Engineer: The target is an Lcl C-terminal domain-containing protein from Thioalkalivibrio.

Target sequence: MKRLIAGVALLLAAPLMASADPGDSRYEPIAEGAVIHDHQTGLQWMRCSLGQSWTGQSCSGRADRFTWDQARDLNTEFAGKDGWRLPTMDELQTLVEYRMFNPAIDPTAFPETPPSNFWSSSEAAYDAYYAWSVHFANGFSNWRHKRQRFEARLVRDPE

Starting binder sequence: MLEDLIESVEQLDLMVEKVEKSPDKRSPKNIKIIKQIKKQAEDIERQAKQVLREFGEEIEEEE

Backbone model:
């Protein structure tokens, strides 16, 4: 005798807007927590570094690393949204928390961020073999050779 | 942190040297390098403040 088990999709009922208070709610989790809406810039960010997975509570797994050409060509659908792209240097710098260290980023909004270089889409005018990155151990920006392999966090334009 | 600041200053110097040696100071390439020099200098100021805070120095933020 086979038992019919009603499939119950476990819907996470946890409020995605745990903090909407003025002055403390720069980063709003959306899309079941997988995307961060930044109220300061209007940009939307993948919550996890590319290659990690959002668990509903944190980012798990090892972040992938890319050459600059690979990172520039990243284009994917995620969380029911398209238009995900490598951020410019200016955009990526907006995530830096200069009063924090190792990593220099809000750990609640962006858990498990590697304290390492992340690519930007901005090329170094100094030399075409180089592009800008932000190092999230300290938040400093430097240009690096495009053949080096660094992490990436994708961004999309505001709605 | 200090080592990263030193590296940023070294990268700024390389960009300045490139502009200085250019035969056409007003080329579109040189203008873009100069714009990136400006952004790097702004970042170096923030980096220096971070280094001072790490050393226990109090920094007053001017608006």

Analyst: All structures and effects here are computed predictions, judged at the binding interface rather than measured.

Engineer: What happens when the binder takes E7→K, M15→F and Q50→N?

Analyst: The mutant is predicted to be strongly deleterious, and it has no reliable docked position. In the parent sequence, E7 forms a salt bridge with target R144, M15 rests against target Y126 and W132, and Q50 hydrogen-bonds to the target's Y98 backbone. Lysine might repel R144, but the bulkier ring or shorter amide could also be responsible.

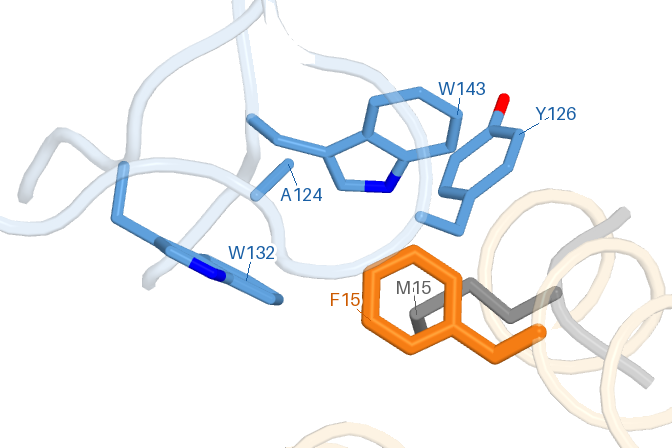
M15→F near target Y126, W132 and W143, with the old side chain gray, the new one orange and target residues blue. These views use one predicted model apiece and draw its polar contacts as dashes; a bond that most other predictions lack is treated as absent in the text.

Engineer: And S8→E, D43→E and R46→Y?

Analyst: That combination is far inferior by the score. The original side chains hydrogen-bond to the target: S8 to N142, D43 to the S141 backbone and R46 to Y98. The replacements may not fit that geometry, though the binding mode is too uncertain to tell.

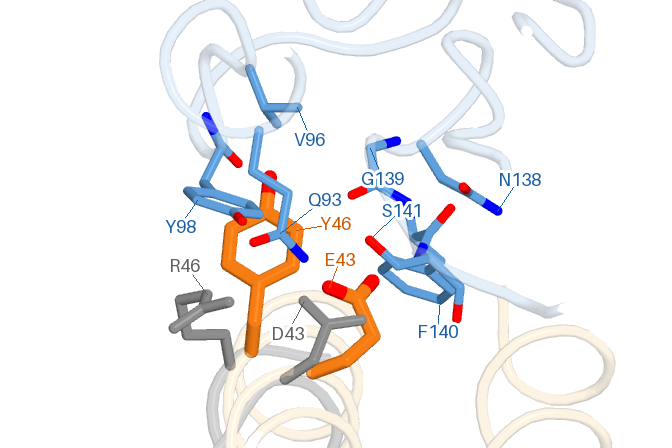
R46→Y and D43→E, overlaid on the parent's pose, near target Y98, F140 and S141.

Engineer: What about L5→A, in the first helix?

Analyst: It is predicted to be beneficial and becomes the parent sequence. Leucine only grazes target F140, whereas alanine sits against the ring, perhaps because its small size lets the helix settle closer. Binder Q11 gains a hydrogen bond to target W143 and binder K39 reaches target M89, although binder M1 loses contacts.

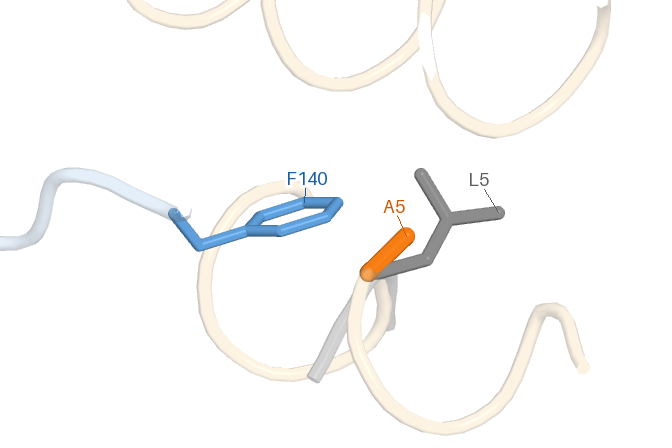
L5→A beside target F140.

Engineer: How do A5→K, L14→M and Q47→E fare?

Analyst: They are much inferior by the score. Positions 5 and 47 still touch target F140, and position 14 still meets target Y126 and W143. However, the binder shifts and its Q11 loses the new hydrogen bond. Placing charges beside the nonpolar F140 ring may be costly, but no mutation is tested separately.

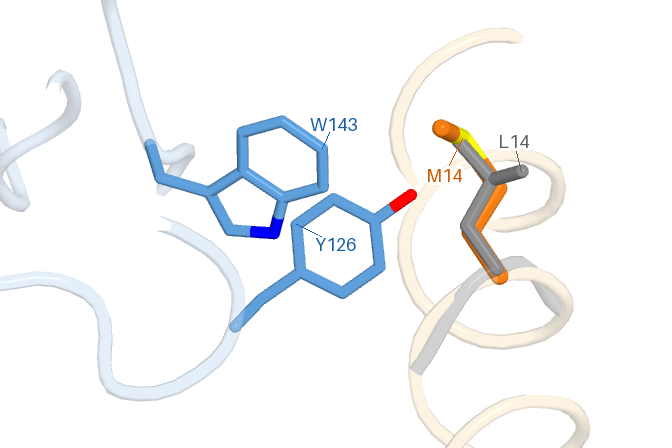
L14→M beside target Y126 and W143.

Engineer: What does K18→S do on its own?

Analyst: The prediction is strongly deleterious. Binder K18 lies against Y126, in a target loop, and hydrogen-bonds to its backbone. Serine keeps some contact but loses the bond, presumably because it is too short.

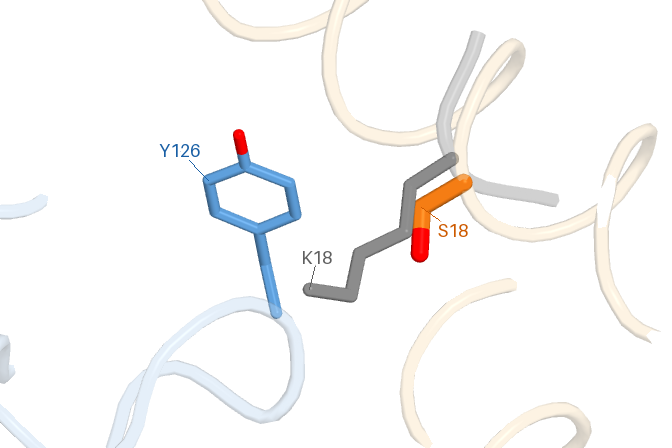
K18→S beside target Y126.

Engineer: Suppose we make Q11→L, Q36→L and R46→I.

Analyst: This mutant falls far below the parent by the score, with no dependable placement. Binder Q11 hydrogen-bonds to target N142 and W143, Q36 to target W132 and the E123 and A125 backbone, and R46 to target Y98. Hydrocarbon side chains cannot make those bonds, which plausibly explains the combined loss.

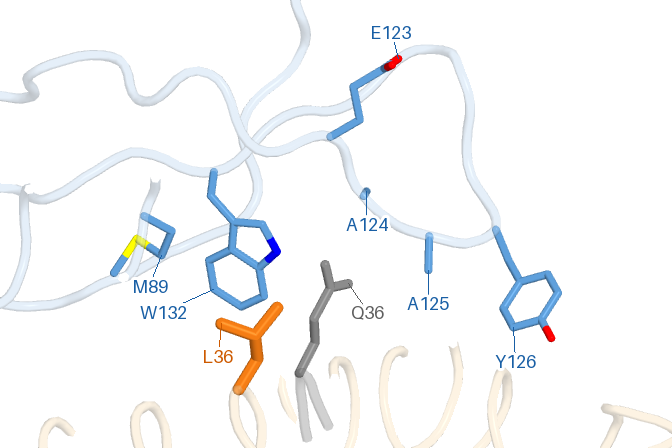
Q36→L near target E123, A125 and W132.

Engineer: And K18→L?

Analyst: It is predicted to be highly deleterious, and the docking becomes uncertain. Leucine could in principle cover target Y126, but has no polar tip for its backbone. Together with the serine result, this suggests that position 18 needs both reach and a hydrogen-bond donor.

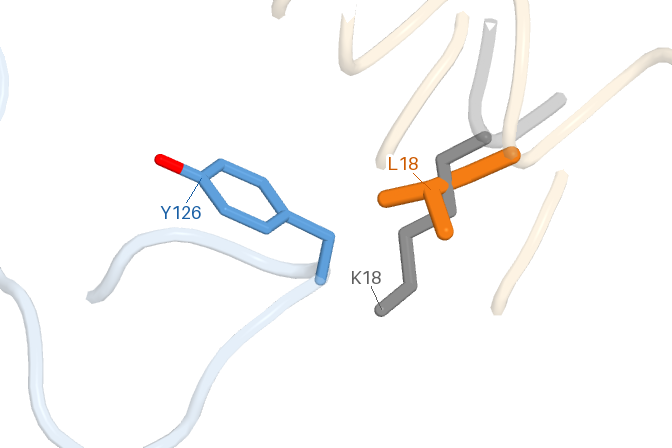
K18→L beside target Y126.

Engineer: What about D43→Q, in the second helix?

Analyst: The predicted effect is neutral, so the parent stays. Both residues touch target F140 and hydrogen-bond to the S141 backbone. The longer glutamine also leans against S141, and binder D4 gains a salt bridge to target R144, without any clear net benefit.

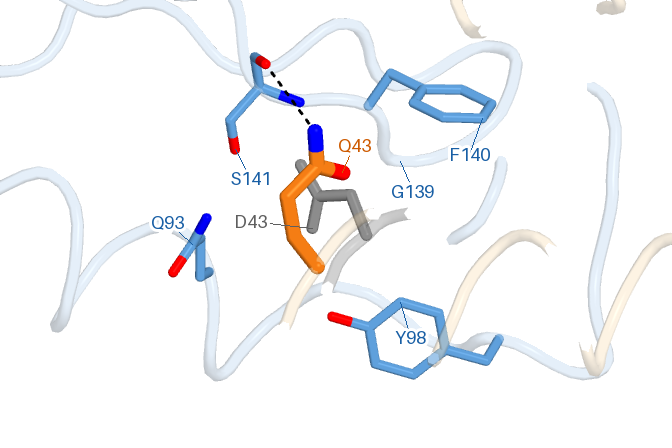
D43→Q beside target F140 and S141.

Engineer: How about E7→H, Q40→N and I44→N?

Analyst: By the score it is greatly inferior, and its position on the target is unresolved. In the parent, E7 pairs with target R144, Q40 touches target W132 and bonds to the S141 backbone, and I44 brushes target F140. Losing the acid, shortening the amide and making a hydrophobic helix position polar could each contribute.

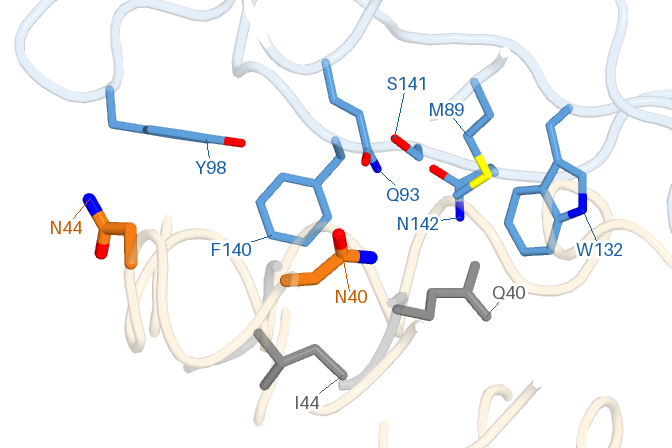
Q40→N and I44→N, overlaid on the parent's pose, near target W132, F140 and S141.

Engineer: What comes of E17→K, Q40→M and D43→Q?

Analyst: These are predicted to be beneficial, and all pass into the parent sequence. M40 gives up the hydrogen bond to target S141 but stays against target W132, while Q43 keeps its own bond to S141. Binder M15 gains contact with target W143. Position 17 has no lasting target contact and D43→Q alone is neutral, so nonpolar methionine beside tryptophan is a plausible cause, though it is not isolated.

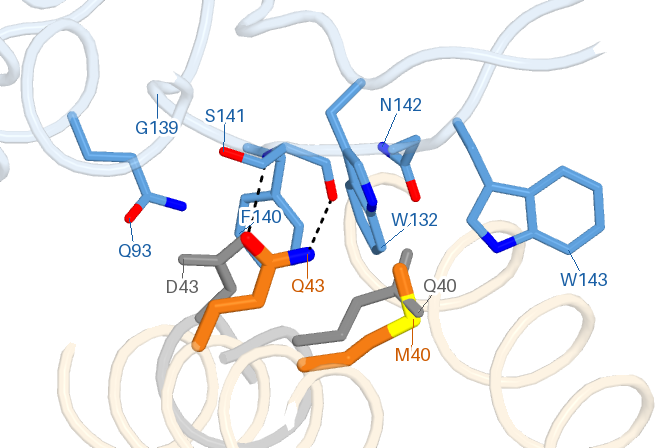
D43→Q and Q40→M near target W132, F140 and S141.

Engineer: And S8→P?

Analyst: That is inferior by the score. Proline still touches target F140 but lacks serine's hydrogen bond to N142. Binder D4 and Q11 also lose bonds, to target N138 and W143 respectively. Proline has no backbone NH, so it may distort the first helix.

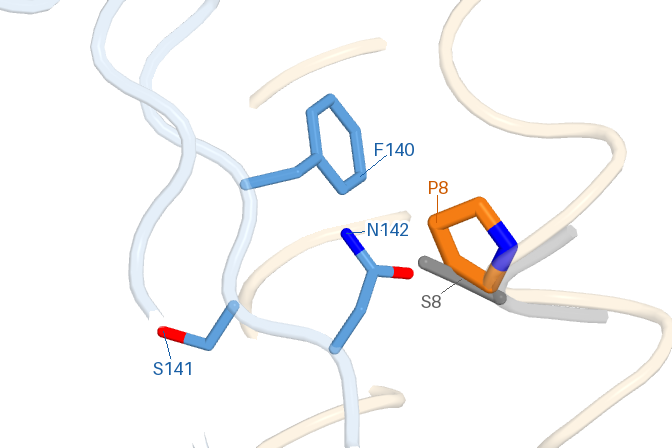
S8→P near target F140 and N142.

Engineer: What happens with E7→P, M15→V and K29→L?

Analyst: A large deleterious effect is predicted, and the binder moves on the target. P7 meets target N142 and W143, but the R144 salt bridge is gone. V15 retains contact with target Y126 and W143, and position 29 remains peripheral. Binder D4 and S8 lose their hydrogen bonds, again consistent with proline disturbing this helix, though the other mutations may contribute.

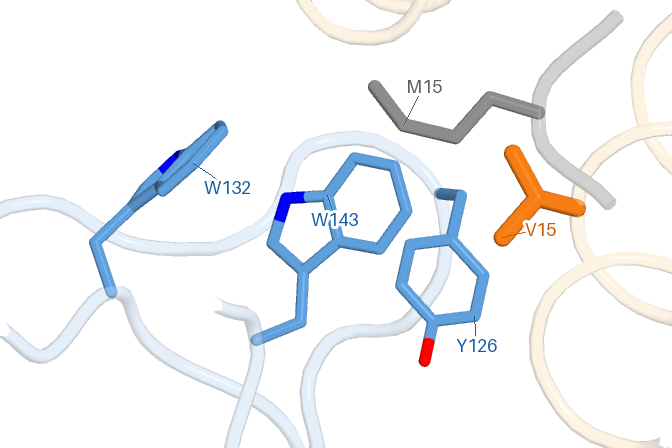
M15→V near target Y126, W132 and W143.

Engineer: What about A5→L, S8→A and Q36→S?

Analyst: Together they are predicted to be neutral, and none is kept. L5 leaves target F140, A8 loses the bond to target N142, and S36 gives up glutamine's hydrogen bonds, only skimming target W132. Binder K18 loses its backbone bond too, while binder Q11 gains one to N142. The contacts do not explain why so many losses are tolerated.

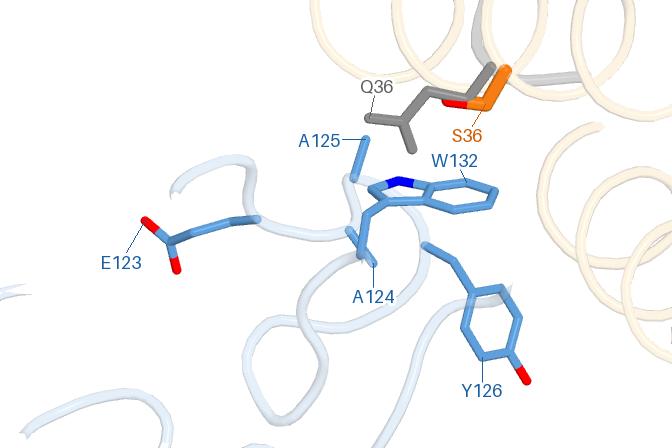
Q36→S near target E123, A125 and W132.

Engineer: And Q36→E alone?

Analyst: It is level with the parent by the score and is not adopted. Glutamate has nearly glutamine's shape and keeps the hydrogen bonds to target W132 and the A125 backbone. The bond to the target's E123 backbone disappears, apparently at little cost.

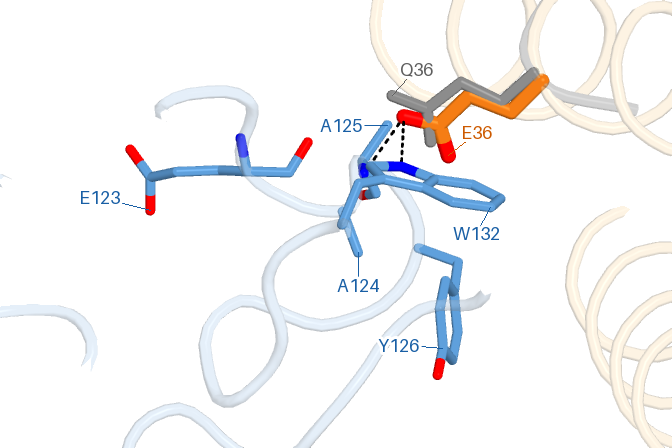
Q36→E near target E123, A125 and W132.

Engineer: What does I59→V do?

Analyst: The prediction is neutral, leaving the parent unchanged. Position 59 lies in the binder's tail, where neither side chain makes persistent contact with the target.

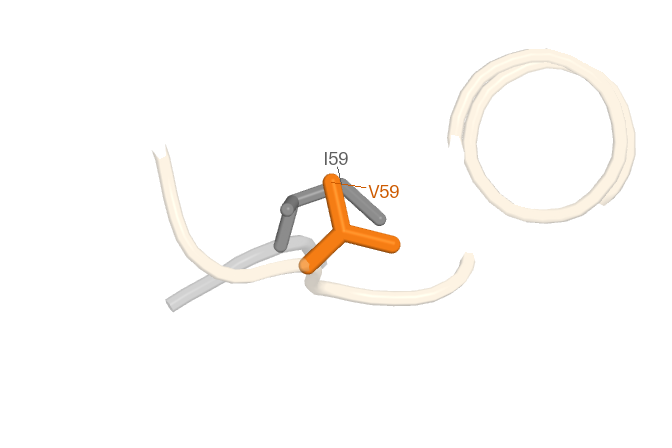
I59→V, with no target residue close enough to be drawn.

Engineer: How do A5→G, Q43→D and R46→D compare?

Analyst: They are far inferior by the score, with no trustworthy docking. The parent's A5 touches target F140, Q43 bonds to the target's S141 backbone, and R46 lies along and bonds to target Y98. Aspartate at 43 is tolerated in earlier parents, so suspicion falls more on helix-loosening glycine or the short, oppositely charged D46.

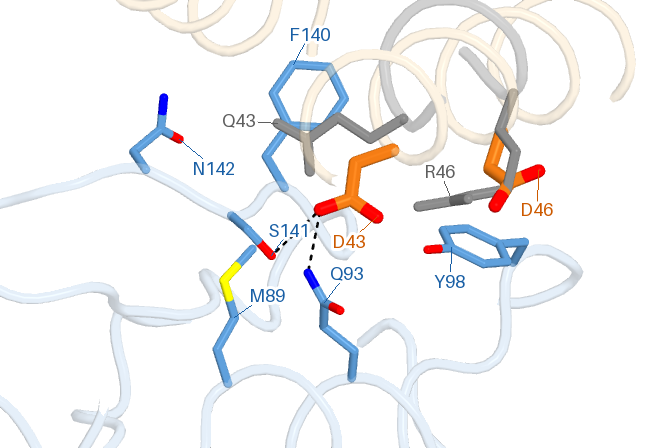
Q43→D and R46→D near target Y98, F140 and S141.

Engineer: And D4→M, K18→G and Q36→K?

Analyst: The mutant is predicted to be severely deleterious and cannot be placed reliably. Methionine removes the group that bonds to target N138, and lysine brings a positive charge to the site by target A125 and W132. Glycine removes the side chain that holds target Y126, which might suffice, given the single mutations at 18.

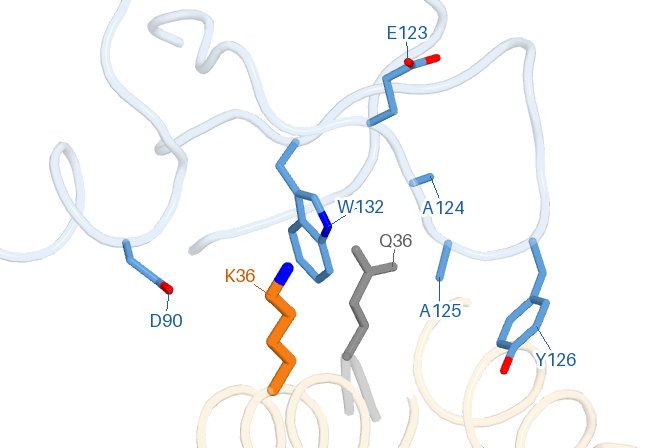
Q36→K near target E123, A125 and W132.

Engineer: What about Q36→E, K39→F and E62→D?

Analyst: This mutant is superior by the score and becomes the parent sequence. K39 touches target M89 and forms a salt bridge with D90. F39 trades that bridge for broader contact with target M89, Q93, W132 and S141. E36 keeps its bonds to target A125 and W132, and position 62 stays off the interface. Since Q36→E alone is neutral, the ring filling this partly hydrophobic patch is the likeliest explanation, though it is never tested alone.

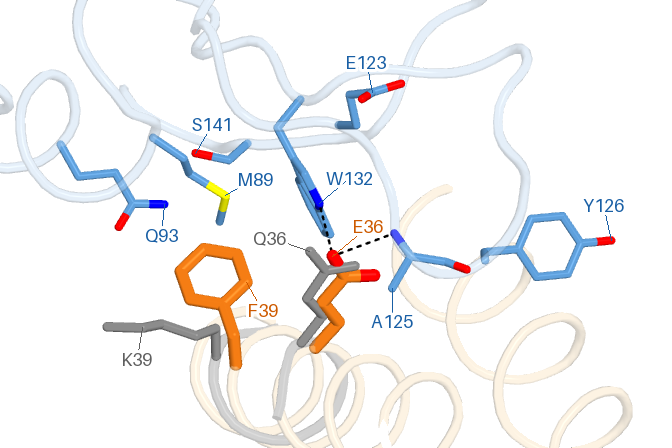
Q36→E and K39→F near target M89, Q93, A125 and W132.

Engineer: Which design is best overall?

Analyst: That last mutant, which is far superior to the start by the score and has a confidently predicted interface. It carries L5→A, E17→K, Q36→E, K39→F, Q40→M, D43→Q and E62→D.

Final binder sequence: MLEDAIESVEQLDLMVKKVEKSPDKRSPKNIKIIKEIKFMAEQIERQAKQVLREFGEEIEEDE

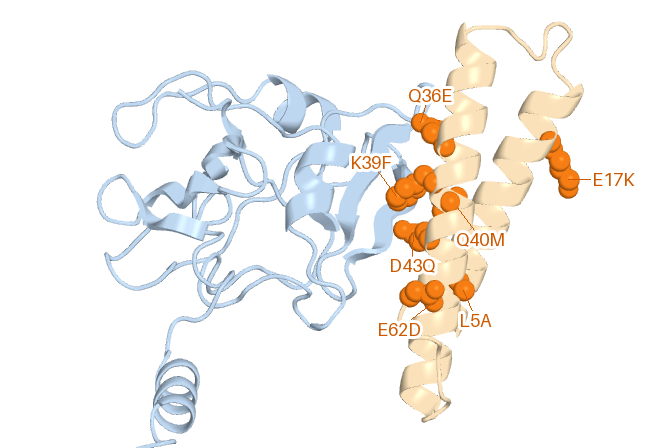
The final complex, with the target pale blue, the binder pale orange and side chains that differ from the start as orange spheres.

Engineer: So what does this target want from a binder?

Analyst: The predictions favor two helices covering its exposed aromatic residues while making hydrogen bonds to the neighboring strand and loops. On the binder's first helix, they favor small alanine at 5 beside target F140, and lysine at 18 reaching the target's Y126 backbone. Nonpolar L14 and M15 cover target Y126 and W143. Polar D4, E7 and Q11 engage target N138, R144 and N142–W143 respectively, though these five positions change only in combinations.

On the second helix, the predictions favor F39 and M40 against target W132, each as part of a combination, and retain R46 at target Y98. Position 36 accepts glutamine or glutamate, and even serine in one combination. Position 43 accepts aspartate or glutamine at the target's S141 backbone.

They disfavor proline in the first helix, short or purely nonpolar residues at 18, and combinations that remove the acid at 7, replace R46 or swap several hydrogen-bonding side chains for hydrocarbons.